Substitutions in a minibinder against a Clostridium peptidoglycan recognition protein

The target, a Clostridium protein of the peptidoglycan recognition protein family (possibly one domain of it): MNIIETSFKWNGNLTYNNVPKMIVLHHLEAKSAEVTDIHSWHIGNGWTGIGYHYYVKKDGRIFRGRPEKAQGSHCPGANRCSIAICAEGDFMTETMNNVQKQTIVNLCKDICKRYEFKDIKGHKDVPYSTDCPGINYPLSEIKKLVNSSNISPSAPQKKSRYCESWQIFYNKITGTKAKISEDGFYGTSTQKSLDFLLTYINKGKKYKYCYEFQCWFNKITETRLPVTIDGEWGSNTEKAFNTINELVKA

The starting binder, 94 residues long: NAEYLQVLRTLRKMLKKLKSILADHPGLPEEYRATLRRLIRRVRRQIDILENLPEDNGSSSGSGITLTPYNRERARRIFRDTGRDLRRIYRVIR

Here is the predicted structure of the unmutated complex.
Amino acid sequence: MNIIETSFKWNGNLTYNNVPKMIVLHHLEAKSAEVTDIHSWHIGNGWTGIGYHYYVKKDGRIFRGRPEKAQGSHCPGANRCSIAICAEGDFMTETMNNVQKQTIVNLCKDICKRYEFKDIKGHKDVPYSTDCPGINYPLSEIKKLVNSSNISPSAPQKKSRYCESWQIFYNKITGTKAKISEDGFYGTSTQKSLDFLLTYINKGKKYKYCYEFQCWFNKITETRLPVTIDGEWGSNTEKAFNTINELVKA
Amino acid sequence: NAEYLQVLRTLRKMLKKLKSILADHPGLPEEYRATLRRLIRRVRRQIDILENLPEDNGSSSGSGITLTPYNRERARRIFRDTGRDLRRIYRVIR
Repeated sequence: MNIIETSFKWNGNLTYNNVPKMIVLHHLEAKSAEVTDIHSWHIGNGWTGIGYHYYVKKDGRIFRGRPEKAQGSHCPGANRCSIAICAEGDFMTETMNNVQKQTIVNLCKDICKRYEFKDIKGHKDVPYSTDCPGINYPLSEIKKLVNSSNISPSAPQKKSRYCESWQIFYNKITGTKAKISEDGFYGTSTQKSLDFLLTYINKGKKYKYCYEFQCWFNKITETRLPVTIDGEWGSNTEKAFNTINELVKA
Repeated sequence: NAEYLQVLRTLRKMLKKLKSILADHPGLPEEYRATLRRLIRRVRRQIDILENLPEDNGSSSGSGITLTPYNRERARRIFRDTGRDLRRIYRVIR
């Protein structure tokens, strides 16, 4: 996920007292703006500058506002305990496109994982009188999408042959005594196995298991998306890993 | 700072009054109801701006927030404009 940095000229000093415990979702309340326009508007309010931590444009680009540990200027009562994400658009009258929505979902997932919290609120849902982030902002859908991939199934869930094959592969190549279930159901254990193998490969053992992964991937996809079996972790192997990470969730 | 707190208190009282008029007079012509909604948004926005002002530099815990000259003048305009529009609306309510 690519975060675009901007060299802001702050009006004064940011206060680094933010302890994030939730995400607060906002809309721009305008059809479009550049991140620097927002910065100027917020300076005009008498603030230090852009009050949000992130700004997501309609084309899916993510701009950093304030550093995450800096106090925000976006929601009185939450400025010291939240990460603010502003979406380009006026969602009182507009509808959010799928690219922007998915970008916000992915950004929310990253933040929630790093800070180990689940709380995601619209600005209107913090004790404050506002229509932000707008009546057409897909607040409930975003919350659902962020949470559904992090929860072990307790309701009917479809078995996935990719998930089952991954679980078998992981147990086989790692030789771990604490094997994960090979039941074809995606859950927390399966995601941890994906994260672990990727982290292990990258911690100075970048090519360990790479050959085995490449062989396995070509086999399970029936070479529909072939990778070169060379034992080297290049862009094609990384794409293949990202593909299987999504296929196990289907 | 006492000025900041007094302005904020005045804006909050004004917001409460505007909301009560809109709720208590559902039969007002739409022209006046739209005016009340616009005033409510304007007052709410100014409260939000003031509540997001940074604390004074070098202050200890509990130090105040100082209004900027811009925010002081903006608050004055809001008080004047809201008073004018409320006088118009009260003539219709009677």

The site consists mostly of target loops, which the binder meets with its second helix. Binder Ile49, Asn52 and Leu53 lie along target Asn45, Gly46 and Trp47, and Asn52 also reaches the target loop from Ser73 to Asn79. Binder Arg45 forms a salt bridge with target Glu29, while the third helix approaches target Gly44 and Asn45 at the end of a helix. All structures and binding changes here are computed by a model, not measured.

Mutant 1. Binder Asp48 goes to Gln and Asn52 to Thr. Asp48 rests on target Tyr128; Asn52 sits against target Trp47, Ser73 and Pro76 and hydrogen-bonds to Asn79 and the backbone at Ser73 and His74. The pair is predicted to weaken binding greatly and is dropped. No reliable bound structure emerges, so the cause is uncertain, though threonine may be unable to reproduce the amide's bonds.

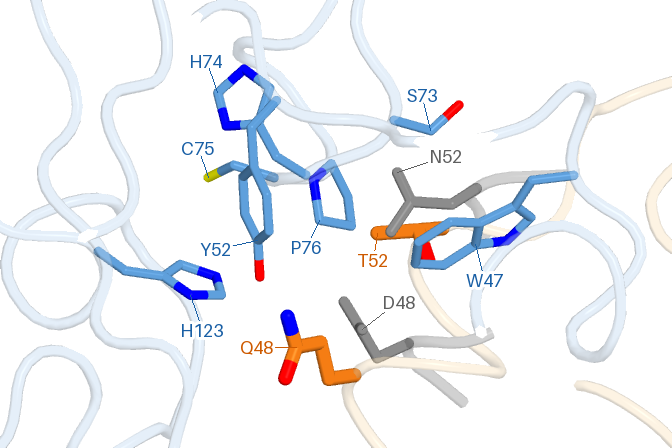
Asn52 to Thr and Asp48 to Gln near target Trp47, Ser73 and Pro76, with old side chains gray, new ones orange and target residues blue. Throughout, dashed lines are the polar contacts of just the one model drawn; the discussion ignores those that don't recur across predictions.

Mutant 2. The substitutions are Gln6 to Arg, Arg38 to Glu and Tyr70 to Glu, in the first, second and third helices respectively. Gln6 and Arg38 have no lasting target contact, and Tyr70 only grazes target Gly44. Binding is predicted to strengthen, making this the best design so far. Contacts at these positions are unchanged and do not explain the gain.

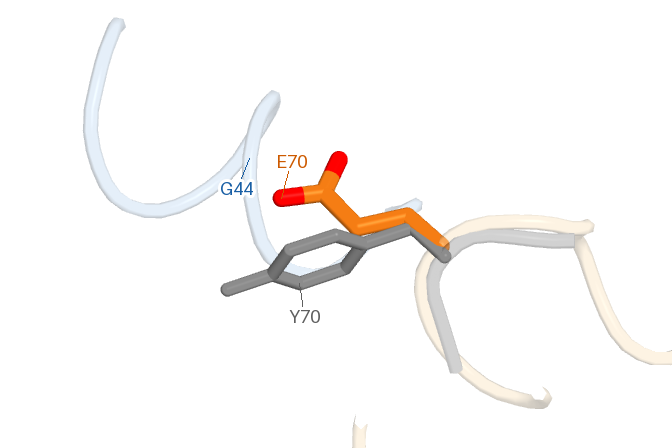
Tyr70 to Glu beside target Gly44.

Mutant 3. Pro54 to Ala is combined with Arg74 to Glu. The proline brushes target Gly46, Trp47 and Thr48, and the arginine hydrogen-bonds to the target Gly44 backbone. This mutant is predicted to strengthen binding, and both substitutions carry forward. Neither new residue keeps a contact, but the binder shifts. Its Glu55 trades a salt bridge with target Arg80 for backbone-mediated hydrogen bonds with target Gln71 and Gly77. Binder Asp48 meets target Pro76, while Asn52 loses its bonds to target Ser73 and His74. The benefit may come from this reseating.

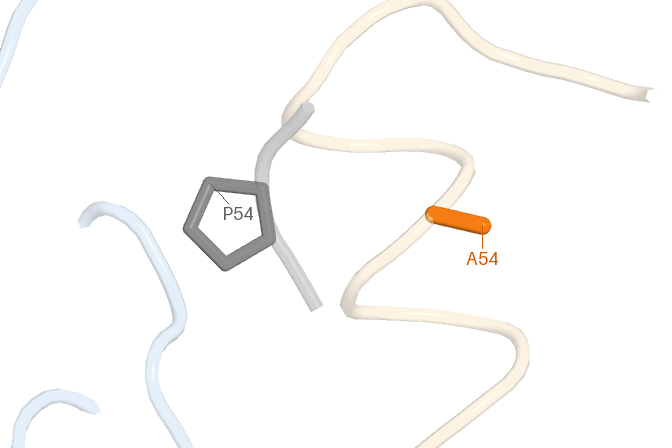
Pro54 to Ala, with the old binder laid onto the new pose and no target residue near enough to draw.

Mutant 4. Leu53, which lies against target Gly46, goes to Ile, and Asn71, which bonds to the target Asn45 backbone, goes to Thr. Predicted binding strengthens, and this becomes the best design so far. Ile53 keeps the packing, and Thr71 bonds to the backbone of both target Gly44 and Asn45. Binder Thr68 and Glu70 settle onto Gly44, with Thr68 adding a hydrogen bond. Glycine leaves its backbone accessible, so a closer fit there plausibly helps, although neither substitution is tested alone.

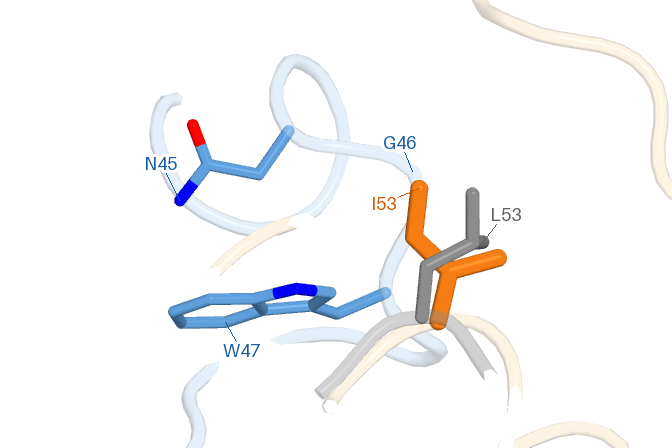
Leu53 to Ile beside target Asn45, Gly46 and Trp47.

Mutant 5. Glu55 goes to His and Thr71 to Asp. Glu55 hydrogen-bonds with target Gln71, Gly77 and Asn79, and Thr71 with target Gly44 and Asn45. The model predicts much weaker binding, so neither is kept. His55 engages target Gln71, Asn79 and Arg80 but loses Gly77, and Asp71 merely rests on target Asn45. Aspartate has no hydroxyl to donate a hydrogen bond to a backbone carbonyl, which may be part of the cost.

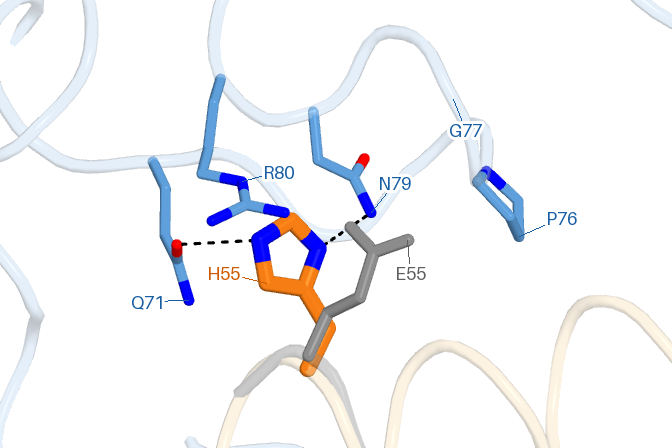
Glu55 to His among target Gln71, Gly77, Asn79 and Arg80.

Mutant 6. Ile49 and Asp56 both go to Tyr. Ile49 lies against target Asn45 and Trp47, with a backbone hydrogen bond to the latter. Asp56 touches target Trp47, bonds to Thr48 and forms a salt bridge with Arg66. Binding is predicted to weaken sharply, and the mutant is set aside. The binder cannot be placed with confidence; the large rings may crowd the surface around Trp47.

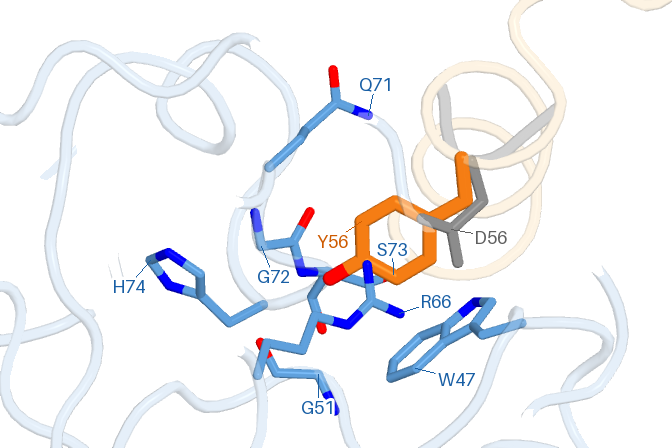
Asp56 to Tyr near target Trp47, Arg66 and Gln71, with the mutant laid onto the earlier pose.

Mutant 7. The substitutions are Asp48 to Tyr, Glu55 to Ser and Thr68 to His. Asp48 touches target Pro76, Glu55 bonds along the same loop, and Thr68, in a binder loop, holds target Gly44. Together they are predicted to weaken binding greatly and are discarded. Tyr48 spreads over target Trp47, His74, Pro76, His123 and Tyr128. However, binder Ile49 stops packing against Trp47, Ser55 misses target Gly77, and the hydrogen bonds to Gly44 disappear. These losses seem to outweigh the added surface.

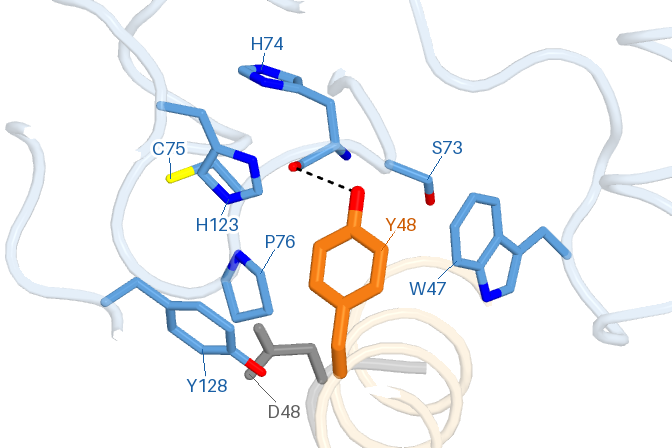
Asp48 to Tyr among target Trp47, His74, Pro76, His123 and Tyr128.

Mutant 8. Glu51 goes to Asp, Asn52 to Gln and Glu70 to Arg. The glutamates touch target Pro76 and Gly44 respectively, and Asn52 bonds to target Asn79 from beside Trp47, Ser73 and Pro76. Predicted binding weakens, leaving the best design so far unchanged. Asp51 loses contact, and Gln52 bonds to target Ser73 and His74 instead of Asn79. Arg70 reaches target Trp41, but other binder residues lose bonds to target Gly44, Thr48 and Gly77. Side-chain length may matter here even when the functional group is preserved.

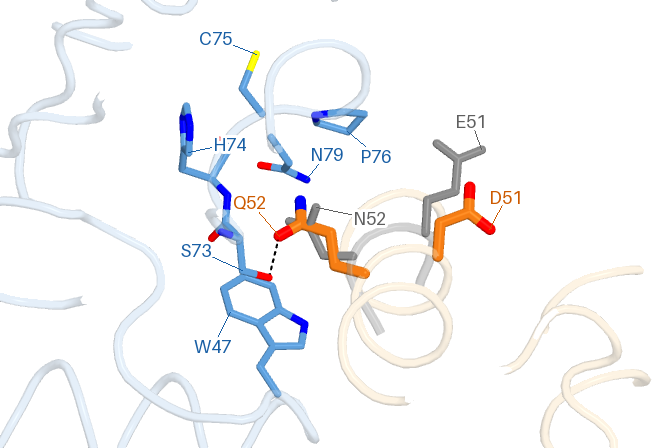
Asn52 to Gln and Glu51 to Asp near target Trp47, Ser73, His74 and Pro76.

Mutant 9. Binder Arg44, resting on target Tyr128, goes to Phe, and Arg45, paired with target Glu29, goes to Asn. A large predicted weakening of binding rules the pair out. The binder moves, Phe44 finds no stable partner, and the new asparagine only skims target Asn45. Losing the charge opposite Glu29 probably contributes.

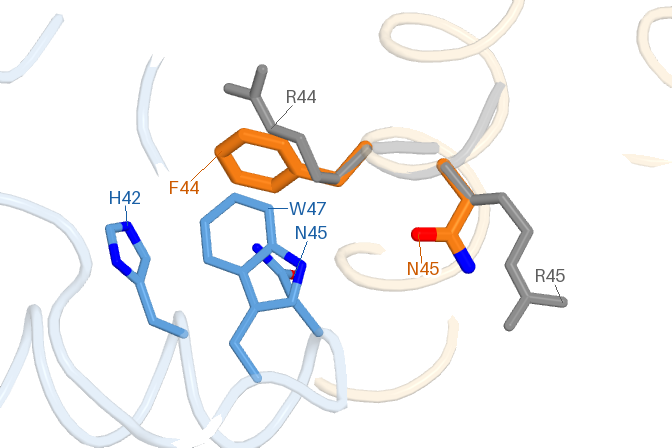
Arg44 to Phe and Arg45 to Asn near target His42, Asn45 and Trp47, with the old binder laid onto the new pose.

Mutant 10. Asn52 to Ser accompanies Thr71 to Gln, replacing residues that bond to target Asn79 and to the target Gly44 and Asn45 backbone, respectively. The mutant is predicted to weaken binding severely and is not kept. Its placement is too uncertain to read contacts from, though both polar patches may be disturbed at once.

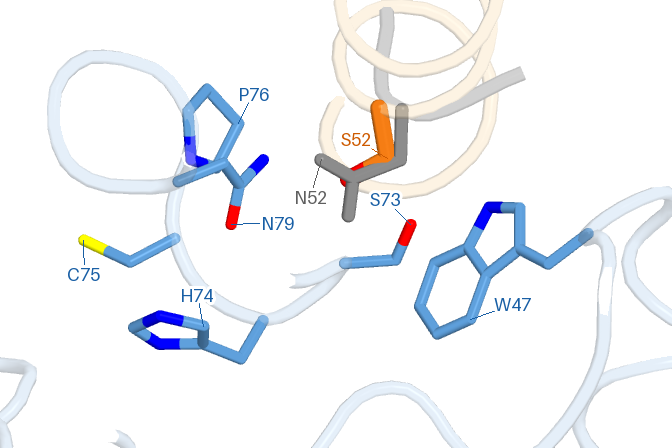
Asn52 to Ser near target Trp47, Ser73, Pro76 and Asn79.

Mutant 11. Asn52 goes to Lys and Glu55 to Gln; both original residues hydrogen-bond to target Asn79. Far weaker binding is predicted, and the best design so far stands. The model settles on no dependable arrangement. A long, charged lysine may fit poorly where a compact, neutral amide sits.

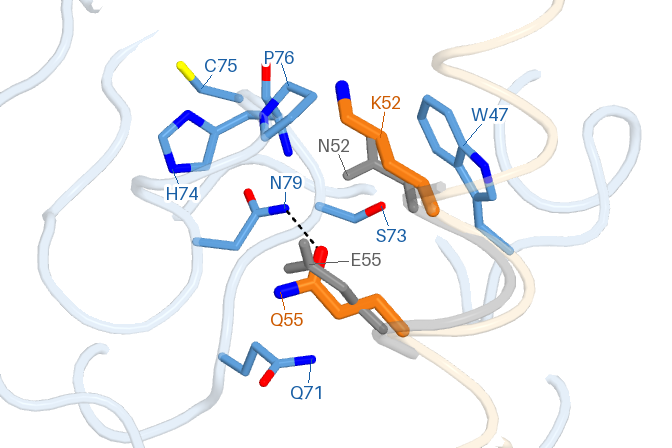
Asn52 to Lys and Glu55 to Gln near target Trp47, Gln71 and Asn79.

Mutant 12. Arg45 and Asp56, the salt-bridge partners of target Glu29 and Arg66, both go to Tyr. This is predicted to weaken binding greatly, and neither carries forward. Tyr45 makes no lasting contact, Tyr56 turns toward target Asn13, Leu14, Thr15 and Gln71, and binder Glu55 loses its bond to Gln71. The new neutral contacts apparently cannot replace the charge pairs.

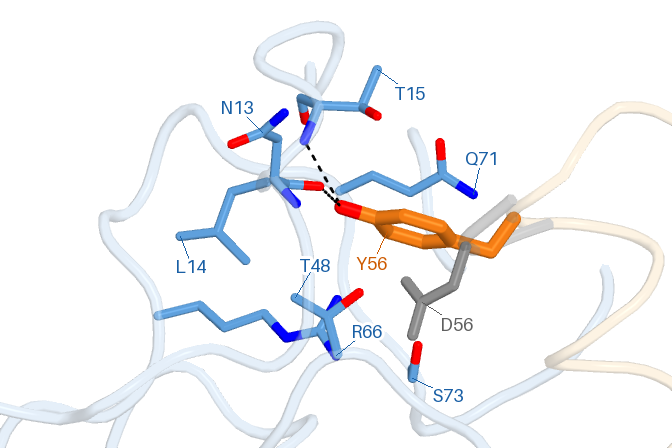
Asp56 to Tyr among target Asn13, Leu14, Thr15, Arg66 and Gln71.

Mutant 13. Asn52 to Tyr and Glu55 to Leu replace polar residues that lie along the target loop from Gln71 to Asn79. Predicted binding weakens steeply, so the pair is dropped. Tyr52 covers target Trp47 and Ser73 through Pro76 and bonds to the Cys75 backbone, while Leu55 retains only its backbone bond to Gln71. Losing the bonds to target Gly77 and Asn79 likely costs more than the ring returns.

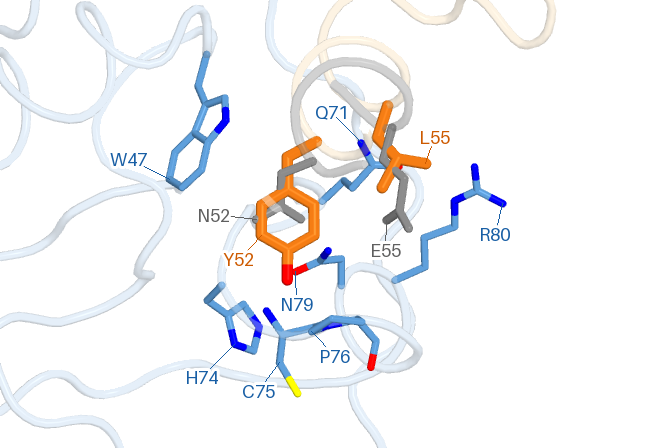
Asn52 to Tyr and Glu55 to Leu near target Trp47, Cys75, Pro76 and Asn79.

Mutant 14. Asn52 goes to Arg and Asp56 to Tyr. Both originals touch target Trp47, with Asn52 also bonding to target Asn79 and Asp56 to target Thr48 and Arg66. Binding is predicted to weaken greatly, and the mutant is discarded. There is no trustworthy complex to inspect, but added bulk and the loss of the acid facing Arg66 are plausible causes.

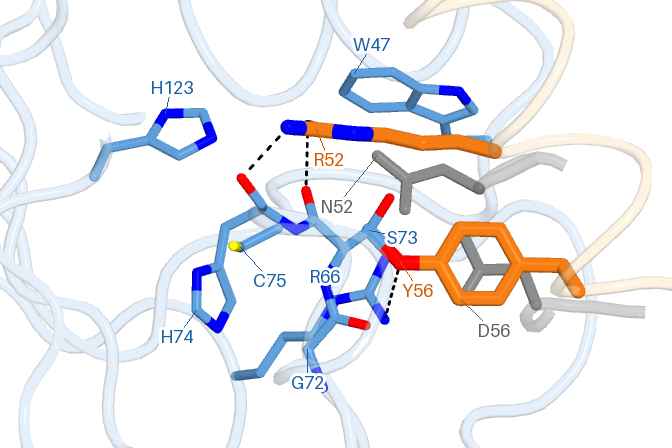
Asp56 to Tyr and Asn52 to Arg near target Trp47, Arg66 and Ser73.

Mutant 15. Asn52, against target Trp47, Ser73 and Pro76, goes to Val, and Glu55, bonded to target Gln71, Gly77 and Asn79, goes to Thr. The prediction is much weaker binding, and neither is retained. Val52 keeps Trp47 and Ser73 but loses Pro76 and the bond to Asn79, and Thr55 hardly reaches Gln71. These short, branched side chains seem unable to hold the loop.

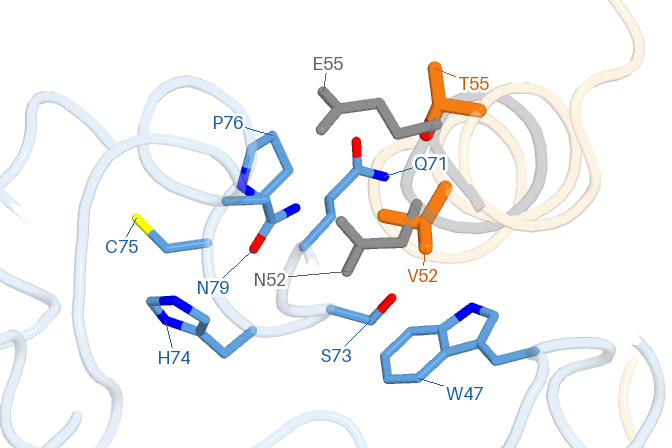
Asn52 to Val and Glu55 to Thr near target Trp47, Gln71, Ser73 and Asn79.

Mutant 16. Asp48 goes to Ile and Thr68 to Leu. Asp48 rests on target Pro76, and Thr68 sits against target Gly44 and bonds to its backbone. The pair is predicted to weaken binding and is set aside. Ile48 still touches Pro76, but Leu68 only grazes the target, binder Glu70 leaves Gly44, and binder Thr71 loses its hydrogen bonds. As in mutant 7, this suggests that Thr68 helps seat its neighbors.

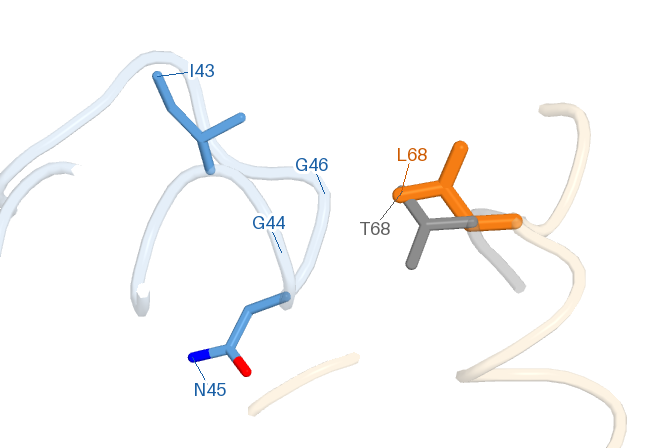
Thr68 to Leu beside target Ile43, Gly44, Asn45 and Gly46.

Mutant 17. The substitutions are Glu51 to Val, Asn52 to Val and Glu55 to Ser. Glu51 and Asn52 touch target Pro76, and Asn52 and Glu55 bond to target Asn79. Binding is predicted to weaken sharply, so none is kept. Val51 stays on Pro76, Val52 on target Trp47 and Ser73, and Ser55 keeps the backbone bond to target Gln71. The missing bonds to target Gly77 and Asn79 are again a likely reason.

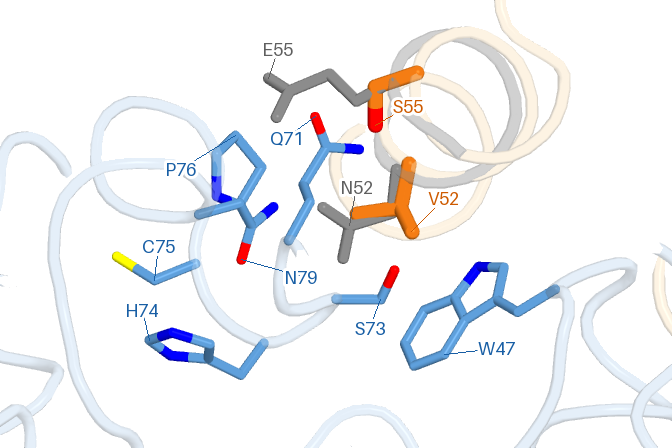
Asn52 to Val and Glu55 to Ser near target Trp47, Gln71, Pro76 and Asn79.

The best design overall is mutant 4: NAEYLRVLRTLRKMLKKLKSILADHPGLPEEYRATLRELIRRVRRQIDILENIAEDNGSSSGSGITLTPETREEARRIFRDTGRDLRRIYRVIR

It carries Gln6 to Arg, Arg38 to Glu, Leu53 to Ile, Pro54 to Ala, Tyr70 to Glu, Asn71 to Thr and Arg74 to Glu. Its interface is modelled confidently, and it is predicted to bind far more strongly than the starting binder.

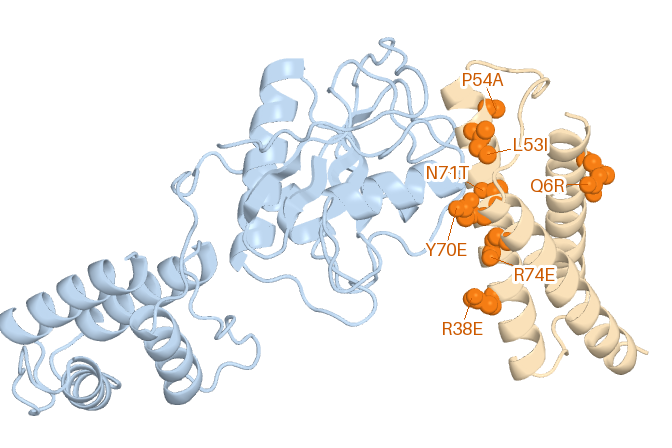
The final complex, with the target pale blue, the binder pale orange and side chains that differ from the start as orange spheres.

Because every mutant combines substitutions, preferences at single positions are inferences. The predictions favor a second helix that lays aliphatic side chains, Ile49 and Ile53, over target Asn45 to Trp47, with polar groups around them. These include a compact amide at binder position 52 bonding to target Asn79, and a glutamate at 55 reaching target Gly77 and Asn79. Complementary charges flank this patch, with binder Arg45 facing target Glu29 and binder Asp56 facing target Arg66. Small hydroxyl-bearing side chains at binder positions 68 and 71 suit the exposed backbone around target Gly44.

The predictions disfavor mutants that replace binder Asn52 or Glu55, remove either salt bridge, give up Thr68 or Thr71, or put aromatic rings on the contact face of the second helix. On this target, extra packing does not appear to compensate for losing well-placed hydrogen bonds and charge pairs.